The target is an HxlR-family transcriptional regulator from Bacteroidota.

Target sequence: MKQEAAYVCTVKDQEDLKYLQDTLYVISGKWRPQVMVAIYNGNHRYREIAKSIPGITFRMLSKELKEMEMNKLILREQDPDFPKTVTYNLTEYCASLYPLIQTMVKWAKSHREALK

Starting antibody Fv, with heavy (HC) and light (LC) chains each numbered sequentially: VH: QVQLVESGGGVVRPGRSLRLSCAASGFTFKDHSMNWVRQAPGKGLEWVAYIIANANVTYYRDSVKGRFTISRDDSKNTLYLQMNSLRTEDTAVYYCARPPKVFYLGGKKIVDSAVWGLGTTVTVSS VL: DIVMTQSPLSLSVTPGEPASISCRSSQSLLLLGRRSNLDWYLQKPGHSPQLLIYLASNRDSGVPDRFSGSGSGTEYTLKISRVEAEDVGVYYCMQTLQPPFTFGQGTKLEIK

Modelled complex:
Amino acid sequence: MKQEAAYVCTVKDQEDLKYLQDTLYVISGKWRPQVMVAIYNGNHRYREIAKSIPGITFRMLSKELKEMEMNKLILREQDPDFPKTVTYNLTEYCASLYPLIQTMVKWAKSHREALK
Amino acid sequence: QVQLVESGGGVVRPGRSLRLSCAASGFTFKDHSMNWVRQAPGKGLEWVAYIIANANVTYYRDSVKGRFTISRDDSKNTLYLQMNSLRTEDTAVYYCARPPKVFYLGGKKIVDSAVWGLGTTVTVSS
Amino acid sequence: DIVMTQSPLSLSVTPGEPASISCRSSQSLLLLGRRSNLDWYLQKPGHSPQLLIYLASNRDSGVPDRFSGSGSGTEYTLKISRVEAEDVGVYYCMQTLQPPFTFGQGTKLEIK
């Protein structure tokens, strides 16, 4: 006899769903993964980030950077000696997402194979 | 000079509590994630706990979850480890450690090296 | 938990000769296919650990260039091109990919 479905639900299922939705909000977005990877790959200035993502507009990029900053995924910094130079860095809090992202990628690779 | 100084170690019986402190100086403490690492006598290094900079996010090794609490006070440049329900296997030298960090400012790559304190000794025995 | 395995666990080396220490992880330490999350530490007798190599291959400031790190994925190597007396101690690899962070067992280096 299969007993698989019942153990998925816990007394905390509704609360866990809210936390899952928060996670999806933070990591989802049409451009958010591309902006995150662009900064990870060494693009730290606004125009460098924009150039590295085909099809992104300045409006879309500005929105994504603002949302990422509000979610503590990036820091926007200016050098006092060079105030026109704004630099974006991924935070160490953002780094806490990378094991999740790796798991999601591993699953997606298996999923793609399953659909062949 | 970048420096980490641990304190609060001592000799206690099993089931008791200790609070370790780590005073940081010479760098912007709030911007750095921090570790506690321990070393039992004659044994290797064992990671204990981690706290992420500028966020209230903490991680623990399984054997200390629920008993130990890592925390920080950025206004005092101090890292803490509250150790409750101590066991004989918690006997070790406890190190406060700042991991290495790479970041970019004004188009420059900046590397902050790792820093370890000298350690504080915790002995749990009957 | 990511298990880190060092080899050898003990090394006895004639001064001026090379040494090599390997570190194997139970899973890849690459983050997004690029960054190798592996650090090397030396603990000299009676001292706290000191960083030698971060992110597999980058020497820390002040570390002599006779130390080098290499490797990717699950296999990493620390090399000392010419061992000196001050290199005595225990060498640890540490994975920094994800908590719980884990160390290898350590490799004790001695001078013959």
């Amino acid at each position: 006899m299969k007993q698989e479905a019942a153990y998925v639900c816990t007394v905390k299922d509704q609360e866990d769903l809210k936390y899952l939705q928060d996670t999806l909000y933070v990591i989802s977005g049409k451009w958010r993964p591309q902006v995150m990877v662009a900064i990870y790959n060494g693009n730290h200035r606004y125009r460098e980030i924009a150039k590295s993502i085909p099809g992104i507009t300045f409006r879309m990029l500005s929105k994504e950077l603002k949302e990422m900053e509000m979610n503590k995924l990036i820091l926007r910094e200016q050098d006092p000696d060079f105030p026109k130079t704004v630099t974006y860095n991924l935070t160490e809090y953002c780094a806490s997402l990378y094991p999740l992202i790796q798991t999601m990628v591993k699953w997606a690779k298996s999923h793609r194979e399953a659909l062949k | 000079q970048v420096q980490l100084v641990e304190s609060g170690g001592g000799v206690v019986r099993p089931g008791r509590s200790l609070r370790l402190s780590c005073a940081a100086s010479g760098f912007t403490f709030k911007d750095h994630s921090m570790n506690w690492v321990r070393q039992a006598p004659g044994k290797g290094l064992e990671w204990v706990a981690y706290i992420i900079a500028n966020a209230n996010v903490t991680y623990y090794r399984d054997s200390v979850k629920g008993r130990f609490t890592i925390s920080r006070d950025d206004s005092k440049n101090t890292l803490y480890l509250q150790m409750n329900s101590l066991r004989t296997e918690d006997t070790a030298v406890y190190y406060c450690a700042r991991p290495p960090k790479v970041f970019y400012l004004g188009g420059k790559k900046i590397v902050d090296s790792a820093v370890w304190g000298l350690g504080t000794t915790v002995t749990v025995s009957s | 938990d990511i298990v880190m395995t060092q080899s050898p666990l003990s090394l006895s080396v004639t001064p001026g000769e090379p040494a090599s220490i390997s570190c194997r992880s139970s899973q890849s330490l690459l983050l997004l296919g690029r960054r190798s999350n592996l650090d090397w530490y030396l603990q000299k007798p009676g001292h706290s650990p000191q960083l030698l190599i971060y992110l597999a291959s980058n020497r820390d400031s002040g570390v002599p260039d006779r130390f080098s790190g290499s490797g990717s994925g699950t296999e990493y190597t620390l090399k000392i091109s010419r061992v000196e007396a001050e290199d005595v101690g225990v060498y640890y690899c540490m994975q920094t990919l994800q908590p719980p962070f884990t160390f290898g067992q350590g490799t004790k280096l001695e001078i013959k």

Every gain, loss and neutral effect described here, like every structure, is computed rather than measured.

## HC Ala55→Val

HC Ala55, in CDR-H2, rests against Tyr93 on a target helix. The valine mutant outperforms the starting design in silico and becomes the parent sequence. Val55 keeps that contact and also reaches target Lys72, probably because its extra methyl groups extend the nonpolar surface available for packing.

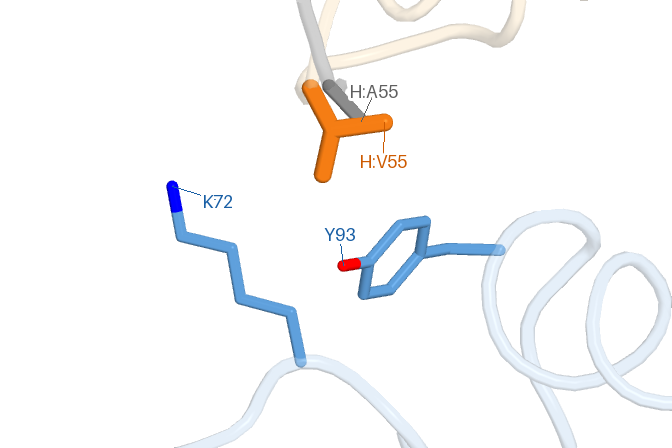
HC Ala55→Val beside target Lys72 and Tyr93, with the old side chain in gray, the new one in orange and target residues in blue. Throughout, dashed lines are the polar contacts of just the one model drawn; the description keeps to bonds found in a majority of the models.

## LC Leu31→Tyr

In CDR-L1, LC Leu31 lies against target Tyr98, while its backbone hydrogen-bonds to target Tyr40. The mutant severely underperforms the parent sequence in silico and is discarded. It cannot be placed reliably on the target, so the cause is uncertain, though a long, rigid ring may not fit where leucine does.

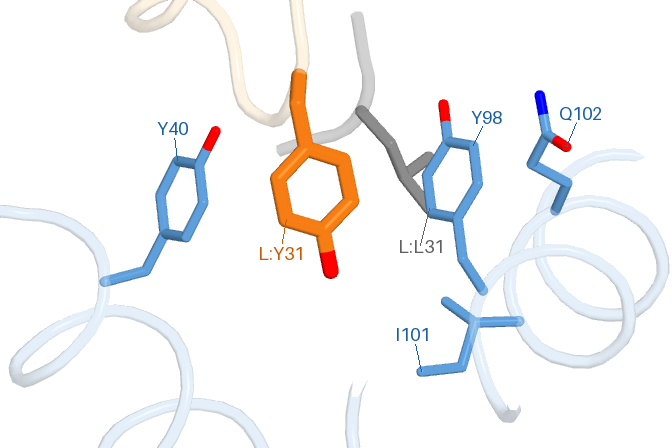
LC Leu31→Tyr with target Tyr40, Tyr98, Ile101 and Gln102.

## HC Ser33→Ile

HC Ser33 of CDR-H1 forms a hydrogen bond with target Glu92. With isoleucine here, the design underperforms by a wide margin, and serine stays. No dependable model of the complex emerges. A plausible explanation is that the substitution removes a hydroxyl donor and crowds the carboxylate with hydrocarbon.

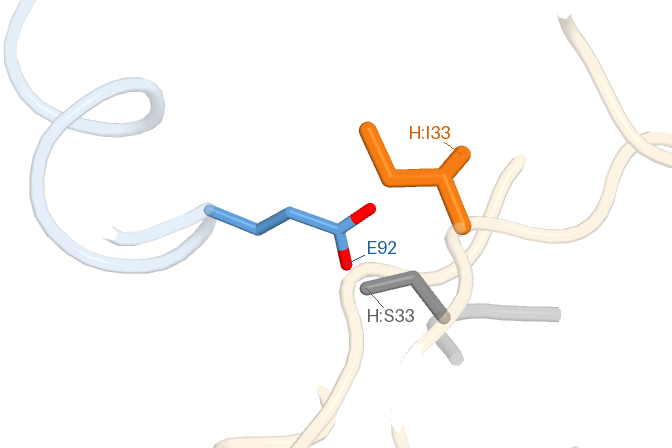
HC Ser33→Ile with target Glu92.

## HC Val55→Ile/Tyr104→Asn

HC Val55 touches target Lys72 and Tyr93. HC Tyr104, in CDR-H3, meets target His44 and hydrogen-bonds through its backbone to target Asn89. The double mutant greatly underperforms the parent sequence and is dropped. Its position on the target is unresolved. Extra bulk at 55, loss of the ring at 104 or both could be responsible.

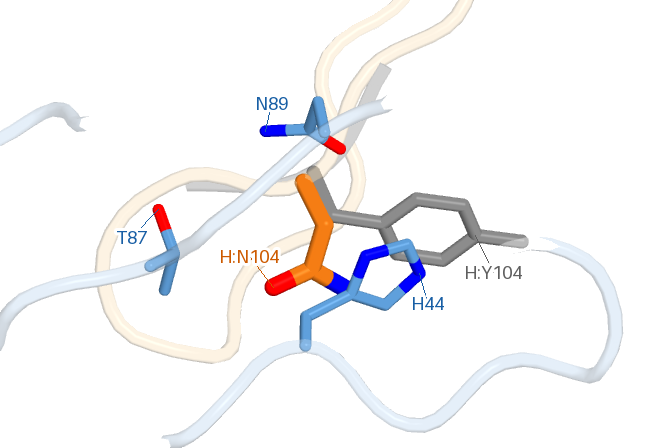
HC Tyr104→Asn with target His44, Thr87 and Asn89.

## LC Gln98→Trp

LC Gln98, in CDR-L3, sits against target Pro99. In silico, the mutant is about level with the parent sequence, which keeps glutamine. The indole spreads over target Ala95 and Ser96 as well as Pro99, but covering more of this helix brings no evident benefit.

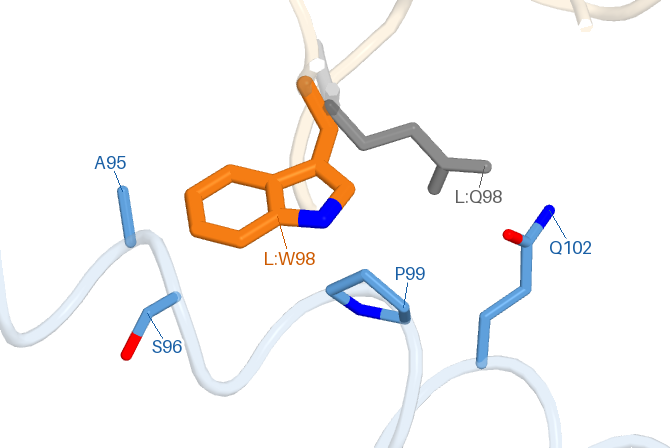
LC Gln98→Trp with target Ala95, Ser96, Pro99 and Gln102.

## LC Arg35→Val

In the parent sequence, LC Arg35 of CDR-L1 leans on target Tyr40. Valine leaves computed performance essentially unchanged and is not adopted. It still touches Tyr40, and its backbone makes a hydrogen bond to that residue, suggesting that arginine's length and charge are dispensable.

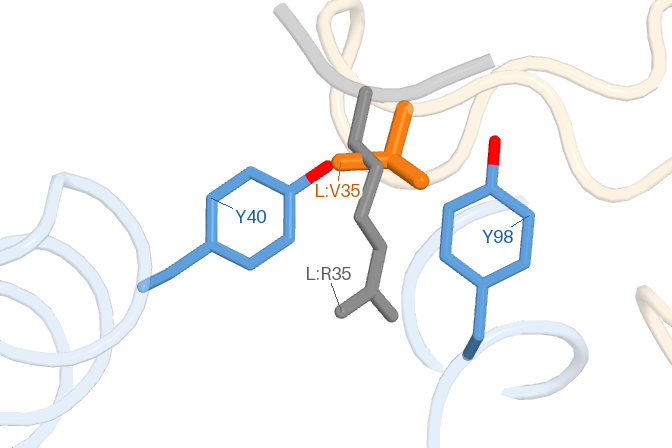
LC Arg35→Val with target Tyr40 and Tyr98.

## LC Arg35→Trp

The same LC arginine, packed against target Tyr40, is now exchanged for a large aromatic residue. This mutant roughly matches the parent sequence, so arginine remains. Tryptophan only grazes Tyr40, which implies that close packing from position 35 contributes little in this setting.

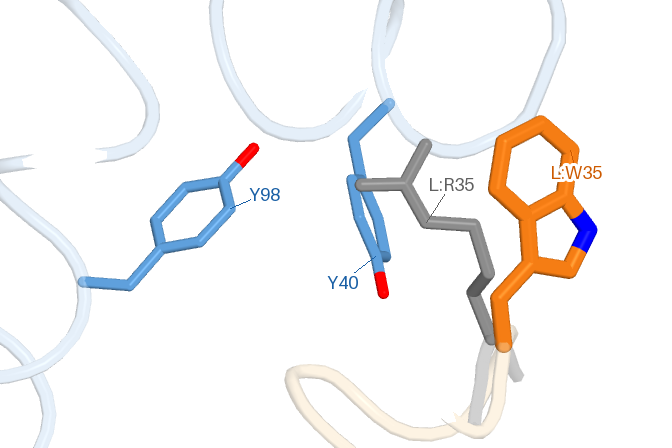
LC Arg35→Trp with target Tyr40 and Tyr98.

## LC Leu32→Ile

LC Leu32, also in CDR-L1, makes glancing contact with target Val37, Tyr40 and Ile101. The substitution is neutral in silico and is not carried forward. Isoleucine brushes only Val37 and Tyr40. With packing this loose, moving the side chain's branch point probably matters little.

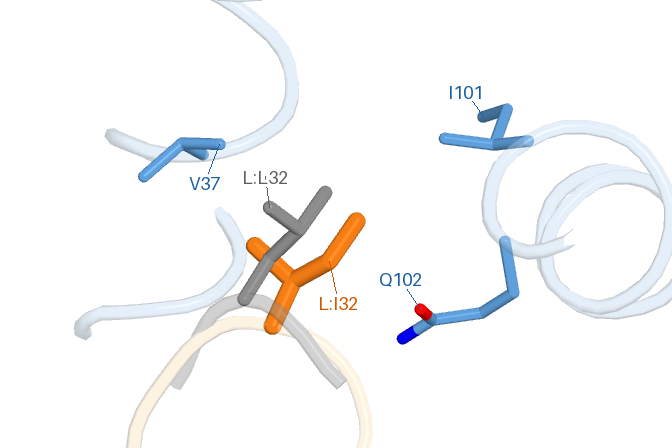
LC Leu32→Ile with target Val37, Ile101 and Gln102.

## HC Val55→Asn

A polar amide replaces HC Val55, which packs against target Lys72 and Tyr93. The result underperforms the parent sequence heavily, and valine is retained. There is no trustworthy arrangement of the complex to inspect, but asparagine is close to valine in size, so polarity is the likelier problem. An amide is costly to shield from water unless it finds hydrogen-bond partners.

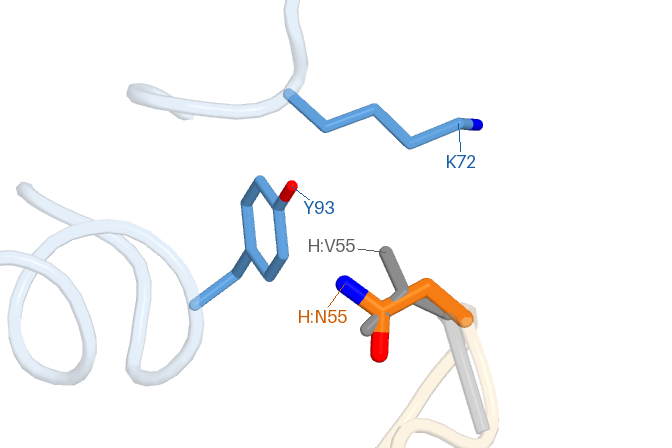
HC Val55→Asn with target Lys72 and Tyr93.

## HC Val55→Lys

Here a long, charged side chain takes the place of HC Val55 next to target Lys72 and Tyr93. In silico the mutant underperforms drastically and is set aside. Its placement is also uncertain. Repulsion from Lys72 may contribute, although a preference for compact, nonpolar residues would explain the asparagine result as well.

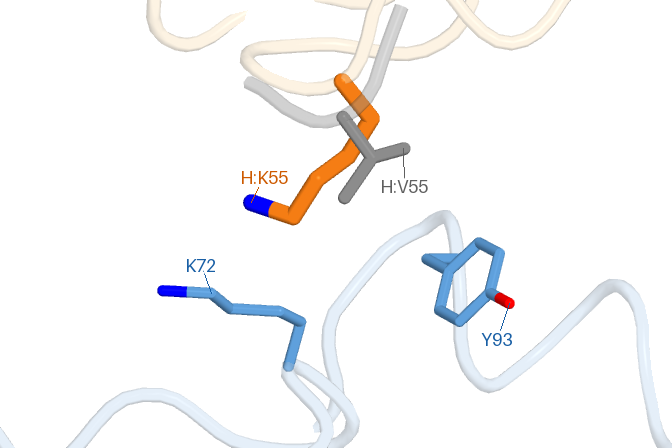
HC Val55→Lys with target Lys72 and Tyr93.

## LC Leu31→Ile/Arg35→His

LC Leu31 contacts target Tyr98 and hydrogen-bonds through its backbone to target Tyr40, against which LC Arg35 rests. Together the substitutions outperform the parent sequence in silico, and both are carried forward. Ile31 preserves leucine's interactions and adds packing against Tyr40, while His35 both touches Tyr40 and hydrogen-bonds to it. A closer fit around this tyrosine is the likely benefit, but neither substitution can be credited alone.

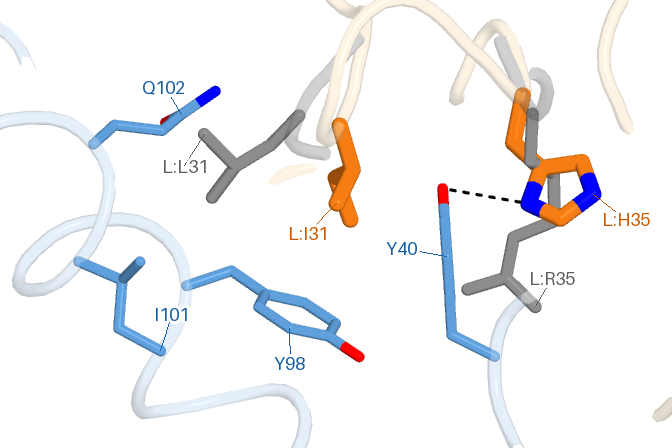
LC Leu31→Ile/Arg35→His with target Tyr40, Tyr98, Ile101 and Gln102.

## LC Asn37→Tyr

LC Asn37, in CDR-L1, has no persistent contact with the target. The tyrosine mutant outperforms the parent sequence and succeeds it. The longer side chain reaches target Tyr40 with both packing and a hydrogen bond, plausibly filling space that asparagine leaves empty.

The surrounding loop adjusts too. LC Leu32 settles against target Val37, and LC Arg34 trades its earlier hydrogen bond with target Asn41 for bonds to the backbone of Tyr40 and Asn41. LC His35 and the LC Ile31 backbone lose their hydrogen bonds to Tyr40, so the gain probably reflects the balance of these changes.

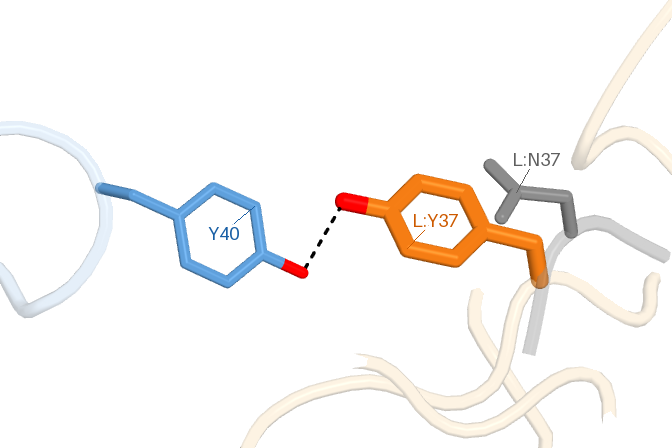
LC Asn37→Tyr with target Tyr40.

## LC Arg34→Gly

LC Arg34 of CDR-L1 lies along target Tyr40 and Asn41 and hydrogen-bonds to their backbone. Glycine underperforms in silico, leaving the parent sequence in place. Position 34 no longer engages the target consistently, and LC His35 loses its packing against Tyr40. Arginine's donors suit the carbonyls typically exposed at a helix end, and its removal may also loosen the antibody loop.

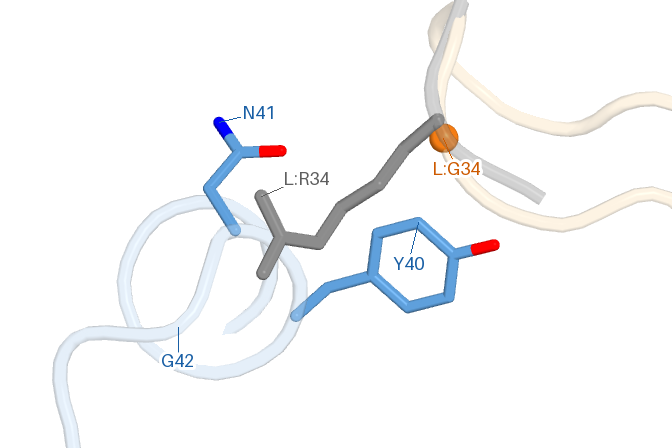
LC Arg34→Gly with target Tyr40, Asn41 and Gly42.

## HC Ser33→Asn/Gly106→Pro

HC Ser33 hydrogen-bonds to target Glu92, and the backbone of HC Gly106, in CDR-H3, bonds to Thr87 on a target strand. This pair underperforms the parent sequence by a large margin and is rejected. No reliable binding geometry is predicted. Proline lacks an amide hydrogen and restricts the backbone, while asparagine may be too long to mimic serine. Either could account for the loss.

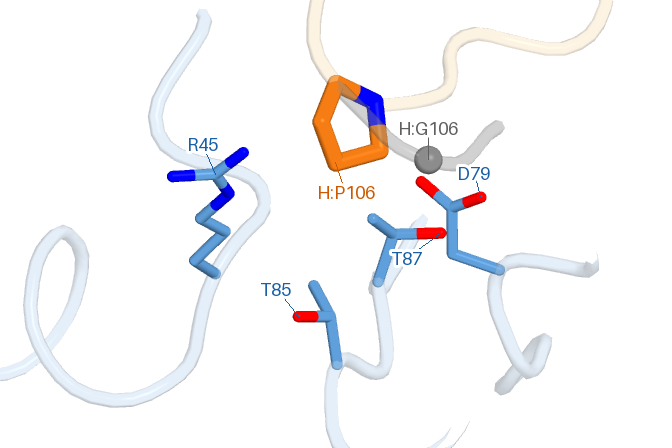
HC Gly106→Pro with target Arg45, Asp79, Thr85 and Thr87.

## LC Tyr37→Phe

LC Tyr37 touches and hydrogen-bonds to target Tyr40, and phenylalanine removes only its hydroxyl. The mutant outperforms the parent sequence in silico and is kept. The ring now lies against target Tyr98 instead. Backbone hydrogen bonds appear from HC Ser33 to target Glu92, from LC Ser28 to target Gln102 and from LC Ile31 to target Tyr40. Meanwhile, LC Leu32 loses its packing with target Val37, and LC Leu97 with target Tyr98. With no hydroxyl to satisfy, the ring may be free to sit where it better suits the wider interface.

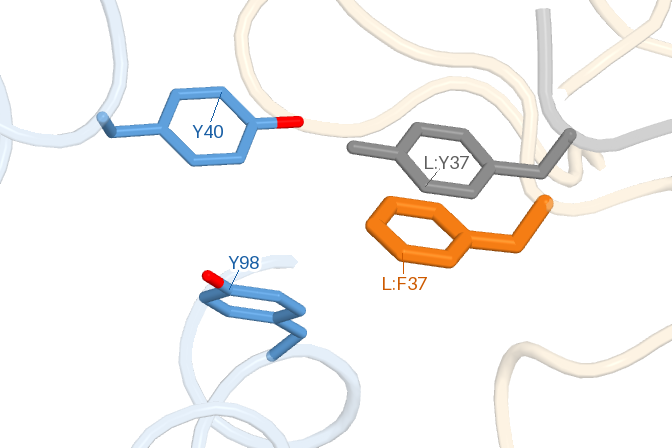
LC Tyr37→Phe with target Tyr40 and Tyr98.

## The resulting design

The best design combines HC Ala55→Val with LC Leu31→Ile/Arg35→His/Asn37→Phe. It far outperforms the starting design in silico, and its interface is predicted with confidence.

Final sequence: VH: QVQLVESGGGVVRPGRSLRLSCAASGFTFKDHSMNWVRQAPGKGLEWVAYIIANVNVTYYRDSVKGRFTISRDDSKNTLYLQMNSLRTEDTAVYYCARPPKVFYLGGKKIVDSAVWGLGTTVTVSS VL: DIVMTQSPLSLSVTPGEPASISCRSSQSLLILGRHSFLDWYLQKPGHSPQLLIYLASNRDSGVPDRFSGSGSGTEYTLKISRVEAEDVGVYYCMQTLQPPFTFGQGTKLEIK

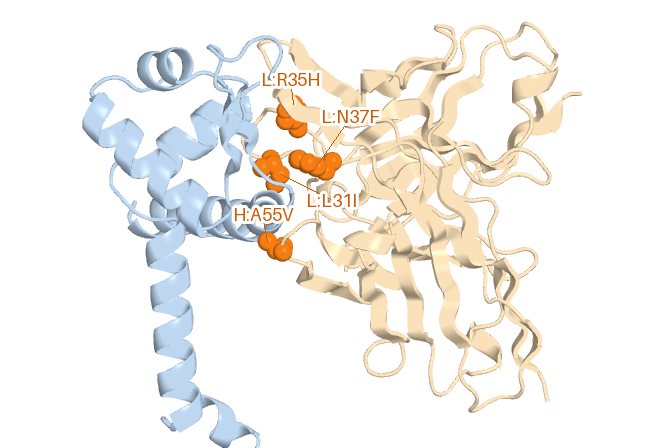
The final complex, with the target in pale blue, the binder in pale orange and side chains that differ from the start as orange spheres.

## What the target prefers

On the light chain, the predictions favor a CDR-L1 fitted around target Tyr40 and Tyr98. That means a branched aliphatic residue at LC 31, arginine at LC 34 to reach the target backbone, and an aromatic ring at LC 37, with phenylalanine ahead of tyrosine. LC 35 accepts varied side chains, and histidine is favored in combination with LC Ile31. Isoleucine at LC 32 and tryptophan at LC 98 offer no clear advantage.

On the heavy chain, they favor compact, nonpolar valine at HC 55 against target Lys72 and Tyr93, and a small hydroxyl residue at HC 33 for target Glu92. HC Ile52 and Val57 add modelled packing around Tyr93. HC Tyr104 and Gly106 make backbone bonds to a target strand and seem worth preserving, though each is varied only within a pair. The changes to avoid are asparagine or lysine at HC 55, isoleucine at HC 33, tyrosine at LC 31 and glycine at LC 34.